Student: The target is the DUF167 domain-containing protein from Ferroplasma sp.

Its sequence is: MANYINVHVHRGKSGISPGKEWYDVYTMEPFENNRANRDIINQLSKYFNIDYRSIEIARGPTSRKKVIKIND

The starting nanobody, numbered sequentially along the chain, is: EVQLLESGGGLVQPGGSLRLSCAASGRTDGLIFMAWFRQAPGKERELVSEISDDGITYYADSVKGRFTISRDNSKNTLYLQMNSLKPEDTAVYYCNAIIQRGRTADSYWGQGTLVTVSS

Folding the sequences together gives this model.
Amino acid sequence: MANYINVHVHRGKSGISPGKEWYDVYTMEPFENNRANRDIINQLSKYFNIDYRSIEIARGPTSRKKVIKIND
Amino acid sequence: EVQLLESGGGLVQPGGSLRLSCAASGRTDGLIFMAWFRQAPGKERELVSEISDDGITYYADSVKGRFTISRDNSKNTLYLQMNSLKPEDTAVYYCNAIIQRGRTADSYWGQGTLVTVSS
């Protein structure tokens, strides 16, 4: 069964802070294309200690507010 | 609980237009995304377009330039304007809403509305 988490993306030095309503994820990568999105997935993989292939952006591919699906 | 009711589907000729509507009711606090998905026979449901609570939109490549998503906050209603329709657009179209519950989210679906584009 998949889990969904809410991520709010910010410009800044890489890092993750768990907030009340969002995981706040910081990236220096451009928000265009897949650059920021790939970095966000990589950071979440390290943060939760899970395979990056189990992580996908289910909603908000072009938005700073994202819903992330974690499979297994 | 959120209820979604789609309308506006039907039979249309290639090149024609349709406007889909999705009325949202119930507990809509925390709504962060609304979207249109579609599912053709024998295919997986696919994201067509979405709009965030702050107005950021997304379109699948197959519909860019032909479809426009919009939302009327006063009526709590999501729209999809579909122009230049093709037989490939034939599918059941579903409305989707994502409600934030802290750091997690719930997904709600409508029952769907059929769009048939026939030559």

Tutor: All structures here, and all verdicts on binding, are computed rather than measured.

Student: What happens with Q100E and R103K, both in the binder's CDR3?

Tutor: The pair is expected to reduce affinity. Originally, Gln100 hydrogen-bonds to the backbone of target Glu21 and rests on target Trp22, while Arg103 bonds to the target's Asn6 and Gly19 and lies along its Glu21 to Tyr23 stretch. The candidate cannot be placed reliably, so its contacts are unknown, and neither edit can be blamed alone.

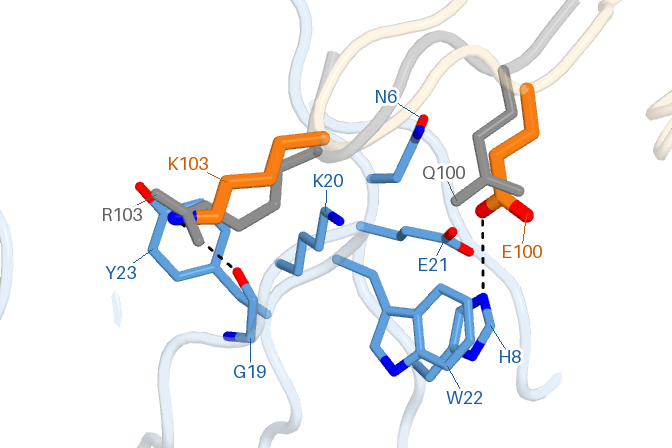
Q100E and R103K near target Asn6, Gly19, Glu21 and Trp22, with old side chains gray, new ones orange and target residues blue. These views use one predicted model apiece and draw its polar contacts as dashes; some don't hold up in repeat predictions, and the text doesn't count them.

Student: And E50Q, in CDR2?

Tutor: It is far inferior to the start by the score. Glu50 lies against target Arg59 and hydrogen-bonds to the backbone of target Gly60. Glutamine gives no dependable pose. Since it is similar in size but neutral, the negative charge beside that arginine probably matters.

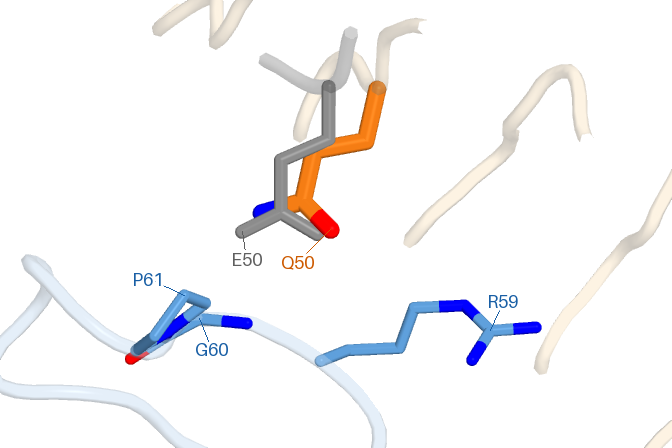
E50Q beside target Arg59, Gly60 and Pro61.

Student: What about A105S, in CDR3?

Tutor: Predicted affinity hardly moves, so the start remains the current lead. Ala105 only grazes target Tyr4, Asn6 and Val67. Serine adds a hydrogen bond to that asparagine, and binder Glu50 gains a salt bridge with target Arg59, without evident benefit.

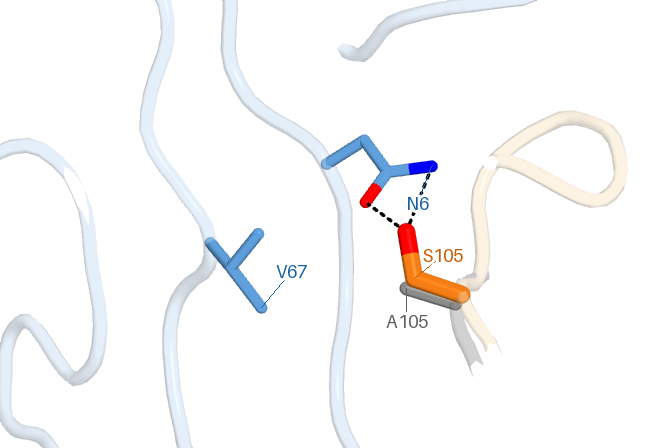
A105S with target Asn6 and Val67.

Student: Suppose T57N in CDR2 comes with T104V in CDR3.

Tutor: That candidate is inferior by the score. Thr57's backbone hydrogen bond to target Thr62 fades to a glancing contact, although binder Asp54 gains a bond to target Ser63. Val104 keeps the backbone bond to target Asn6. Position 57 may be responsible, but it is not isolated.

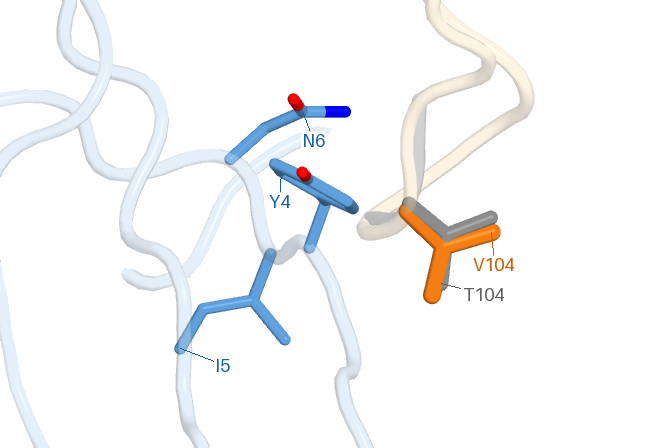
T104V alongside target Tyr4, Ile5 and Asn6.

Student: How do D53I in CDR2 and I98V in CDR3 fare?

Tutor: Together they are expected to reduce affinity. Asp53 forms a salt bridge with target Lys65, and Ile98 leans on target Arg59. Losing the charge or shortening the hydrophobic side chain could each hurt, but the new pose is too uncertain to interpret.

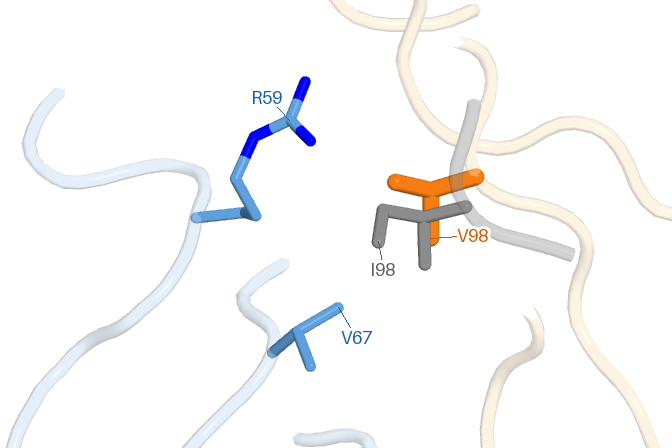
I98V near target Arg59 and Val67.

Student: And N96Y with R103W, in CDR3?

Tutor: Expected affinity falls sharply. Asn96 hydrogen-bonds to target Arg59, and Arg103 fits against the target loop around Gly19. Bulky rings may crowd either site, though no trustworthy pose emerges to show it.

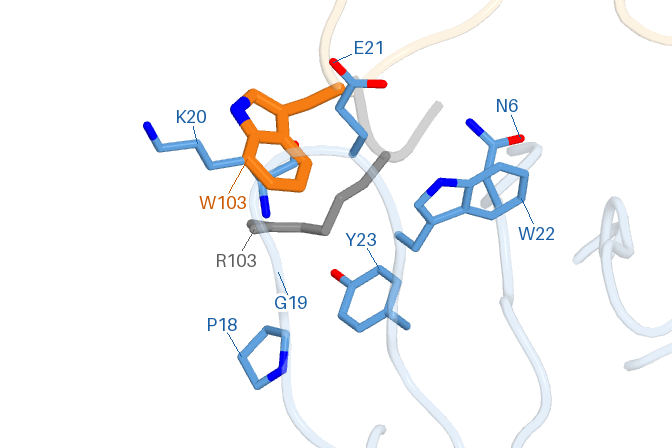
R103W laid onto the earlier design's pose, near target Asn6 and Pro18 through Tyr23.

Student: What do E50N and A105R do?

Tutor: By the score, this candidate is far inferior. It removes the acid beside target Arg59 and puts a long, positive side chain where alanine made little contact. Its placement is unresolved. The result agrees with E50Q, but Arg105 may contribute.

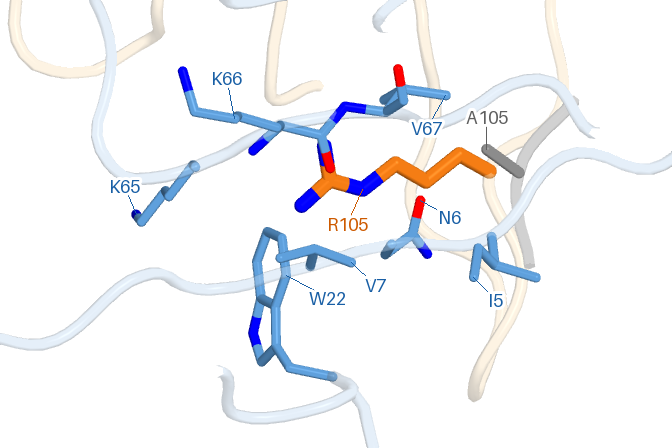
A105R laid onto the earlier design's pose, near target Asn6, Trp22 and Val67.

Student: What about R103A alone?

Tutor: It scores about level with the start, which stays the current lead. Ala103 loses the bond to target Gly19, but its backbone pairs with target Asn6 and Lys20, and it still touches target Glu21 and Tyr23. Binder Tyr58 also picks up contact with target Thr62. The backbone at 103 apparently matters more than the long side chain.

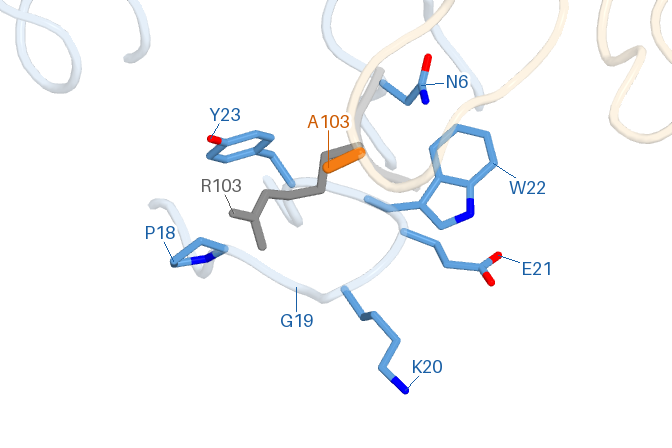
R103A among target Asn6, Lys20, Glu21 and Tyr23.

Student: And I32V, in CDR1?

Tutor: This edit is expected to reduce affinity. Ile32 sits against target Trp22, whereas valine yields no convincing pose. Being one carbon smaller, it may reach the ring less well.

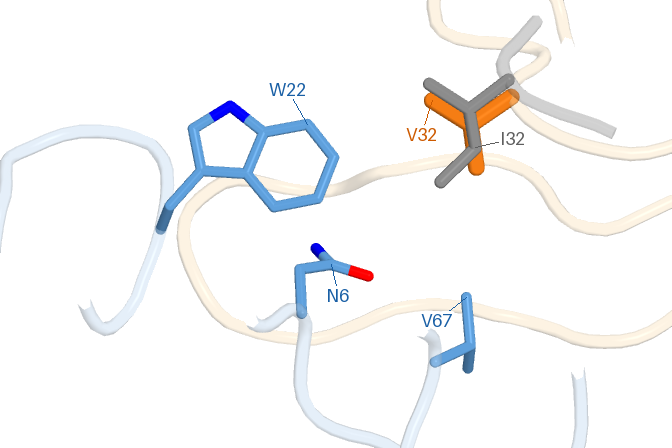
I32V with target Asn6, Trp22 and Val67.

Student: How does Y58D, in CDR2, compare?

Tutor: It is expected to enhance affinity and becomes the current lead. Tyr58 rests on target Pro61, while aspartate merely brushes that proline and target Thr62. The contacts do not explain the gain, though an acid might suit a target face carrying Arg59 and Lys65.

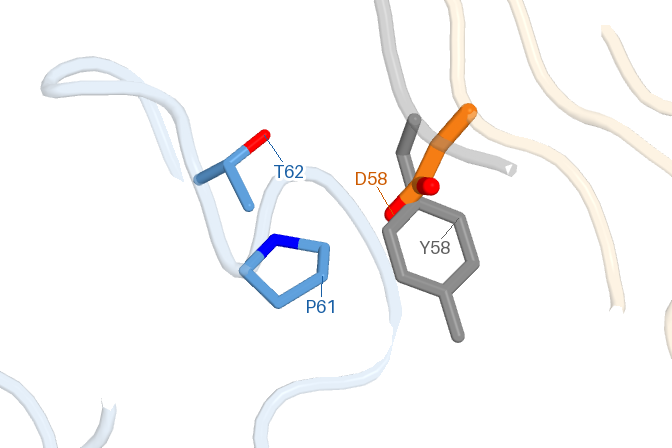
Y58D beside target Pro61 and Thr62.

Student: With Asp58 in place, what does G102D in CDR3 do?

Tutor: It is expected to reduce affinity greatly. The backbone bond to target Asn6 survives, and binder Glu50 and Asp53 gain salt bridges. However, binder Ala105 loses its backbone pairing with target Tyr4, Ile98 leaves target Val67, and Arg103 leaves target Pro18. Perhaps the loop needs glycine's flexibility, or nearby target Glu21 repels the acid.

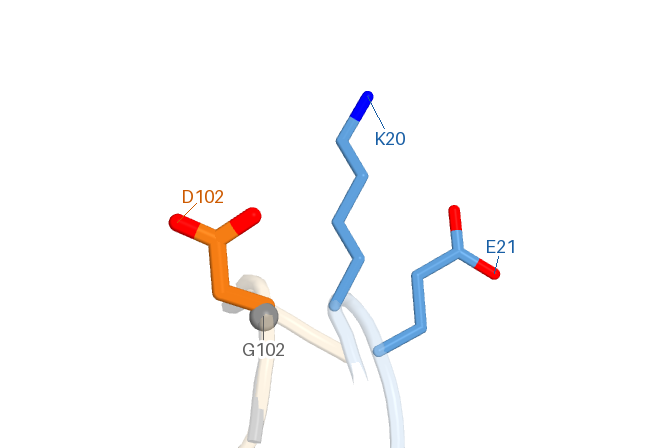
G102D near target Lys20 and Glu21.

Student: What about F33Y in CDR1 together with I98L?

Tutor: This candidate is superior by the score, and both edits join the current lead. Like phenylalanine, Tyr33 lies against target Arg59 and Val67, but it trades contact with target Gly60 for a hydrogen bond to the backbone of target Lys65. Binder Asp53 gains a salt bridge to that lysine, while Leu98 keeps isoleucine's contacts with target Arg59 and Val67. The credit belongs to the pair.

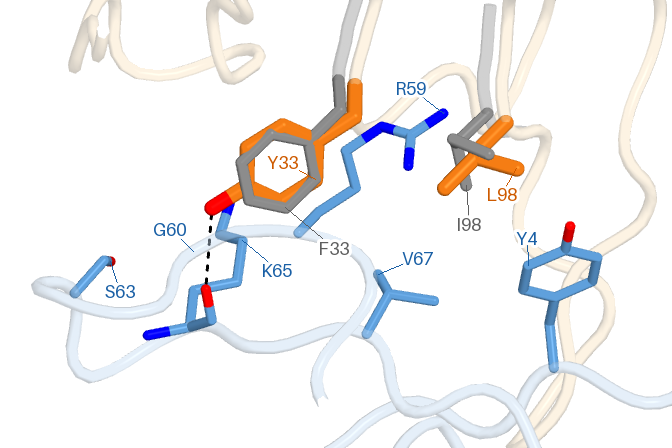
F33Y and I98L with target Arg59, Lys65 and Val67.

Student: And A105S on this background?

Tutor: Now it is expected to enhance affinity, and it is carried forward. Ser105 keeps alanine's backbone pairing with target Tyr4 and adds a hydrogen bond to target Asn6. That pairing is absent in the earlier A105S candidate, so the hydroxyl may help only once the backbone is aligned with the target strand.

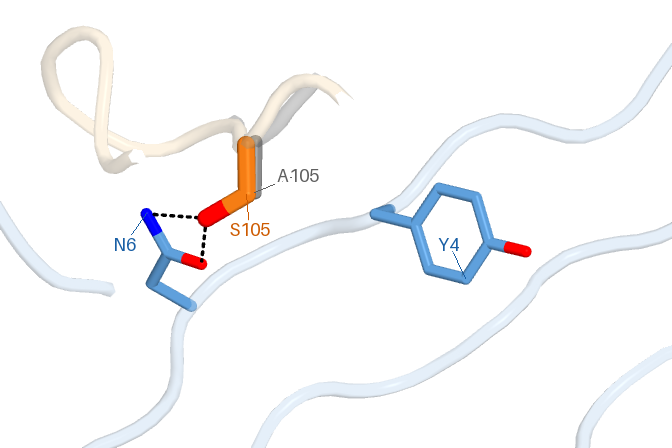
A105S alongside target Tyr4 and Asn6.

Student: What does T104L change?

Tutor: Expected affinity is much the same, so the current lead keeps threonine. Leucine preserves the backbone bond to target Asn6 and adds packing against target Ile5, which seems to bring little.

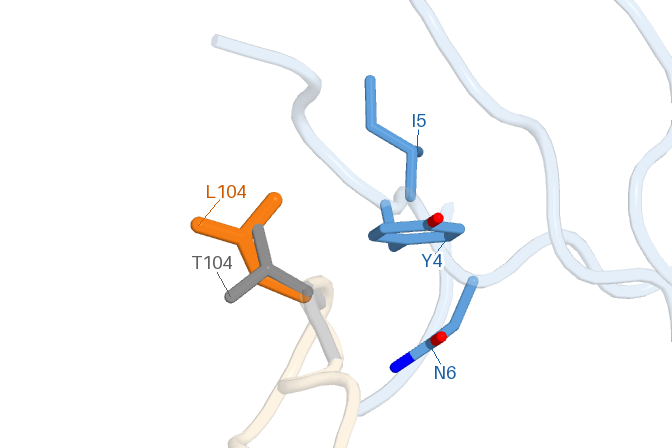
T104L beside target Tyr4, Ile5 and Asn6.

Student: And L98W?

Tutor: The score puts it far below the current lead. Tryptophan retains leucine's contacts with target Tyr4, Arg59 and Val67 and reaches target Ala58. Contacts appear elsewhere too, including with target Ser63, but binder Asp54 loses its salt bridge to target Lys65 and binder Ser107 leaves target Tyr4. The large ring plausibly forces a poorer overall fit.

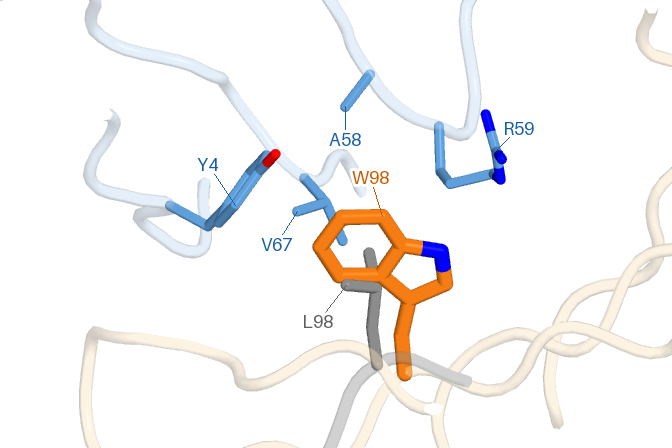
L98W among target Tyr4, Ala58, Arg59 and Val67.

Student: What if Y33F restores the original ring?

Tutor: A large reduction in affinity is expected. Phe33 still covers target Arg59 and Val67 and touches target Gly60 and Lys65, but lacks the bond to the lysine's backbone. Binder Asp54 loses its salt bridge, and Leu98 its contact with target Tyr4. This isolates tyrosine's advantage here, which could come from its polarity or its extra reach.

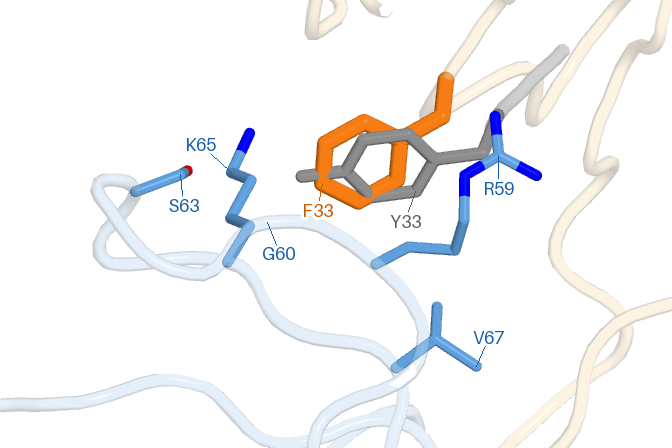
Y33F with target Arg59, Gly60, Lys65 and Val67.

Student: How about Y33W with T104N?

Tutor: The score is about unchanged, and neither edit is kept. Trp33 lies on target Arg59 and Gly60, and Asn104 retains the backbone bond to target Asn6. Target Lys65 loses both the tyrosine's hydrogen bond and its salt bridges with binder Asp53 and Asp54, so these are not indispensable. The larger ring may compensate, or Asn104 may.

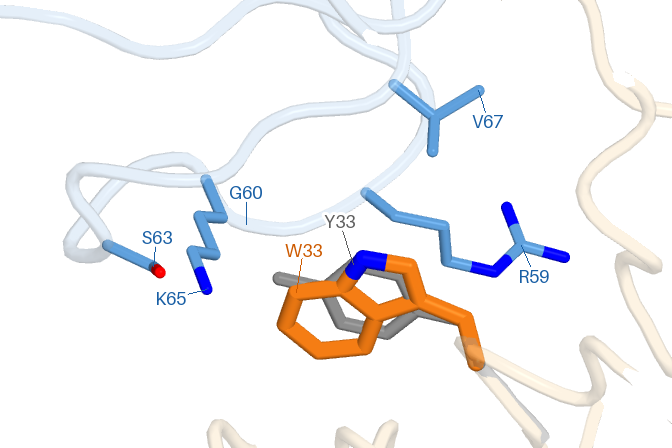
Y33W near target Arg59, Gly60 and Lys65.

Student: And T104I?

Tutor: It is expected to leave affinity about where it is, so Thr104 stays. Isoleucine makes the same backbone bond to target Asn6, again suggesting that this position works mainly through its main chain.

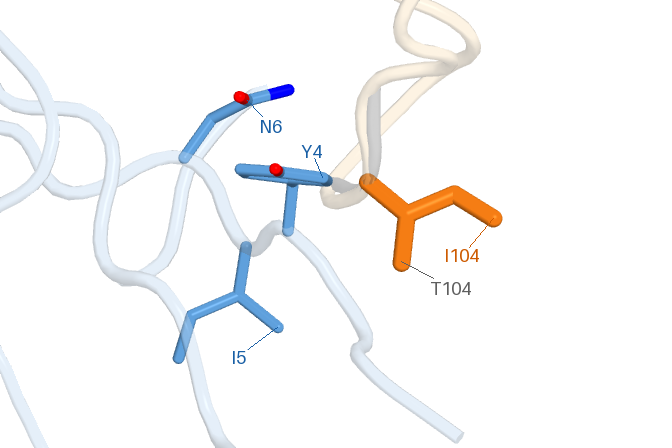
T104I alongside target Tyr4, Ile5 and Asn6.

Student: Which design comes out best overall?

Tutor: The one carrying F33Y, Y58D, I98L and A105S. It is far superior to the start by the score, and its interface is predicted with confidence.

Its sequence is: EVQLLESGGGLVQPGGSLRLSCAASGRTDGLIYMAWFRQAPGKERELVSEISDDGITDYADSVKGRFTISRDNSKNTLYLQMNSLKPEDTAVYYCNALIQRGRTSDSYWGQGTLVTVSS

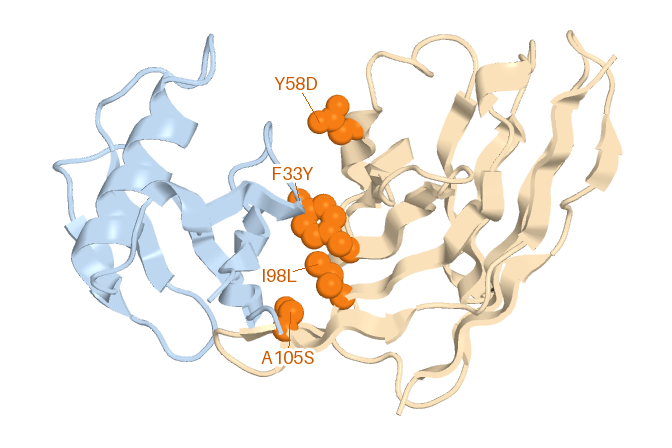
The whole final complex, with the target pale blue, the binder pale orange and the side chains that differ from the start as orange spheres.

Student: So what does this target want from a binder?

Tutor: The predictions favor surrounding target Arg59 with the binder's acidic Glu50, polar Asn96, aromatic Tyr33 and framework Phe37, and a medium-sized hydrophobic residue such as Leu98. Binder Asp53 and Asp54 complement target Lys65, and aspartate is preferred to tyrosine at binder position 58.

They also favor a CDR3 whose backbone pairs with target Tyr4 and Asn6, with glycine at 102 and serine at 105, while binder Ile32 and Gln100 rest on target Trp22. Binder position 104 tolerates several side chains, and 103 accepts alanine.

On the binder, they argue against neutralizing Glu50, shortening Ile32, placing aspartate at 102 or tryptophan at 98, and returning Tyr33 to phenylalanine. Added contacts alone do not ensure higher predicted affinity, and an edit that is neutral in one design can help in another.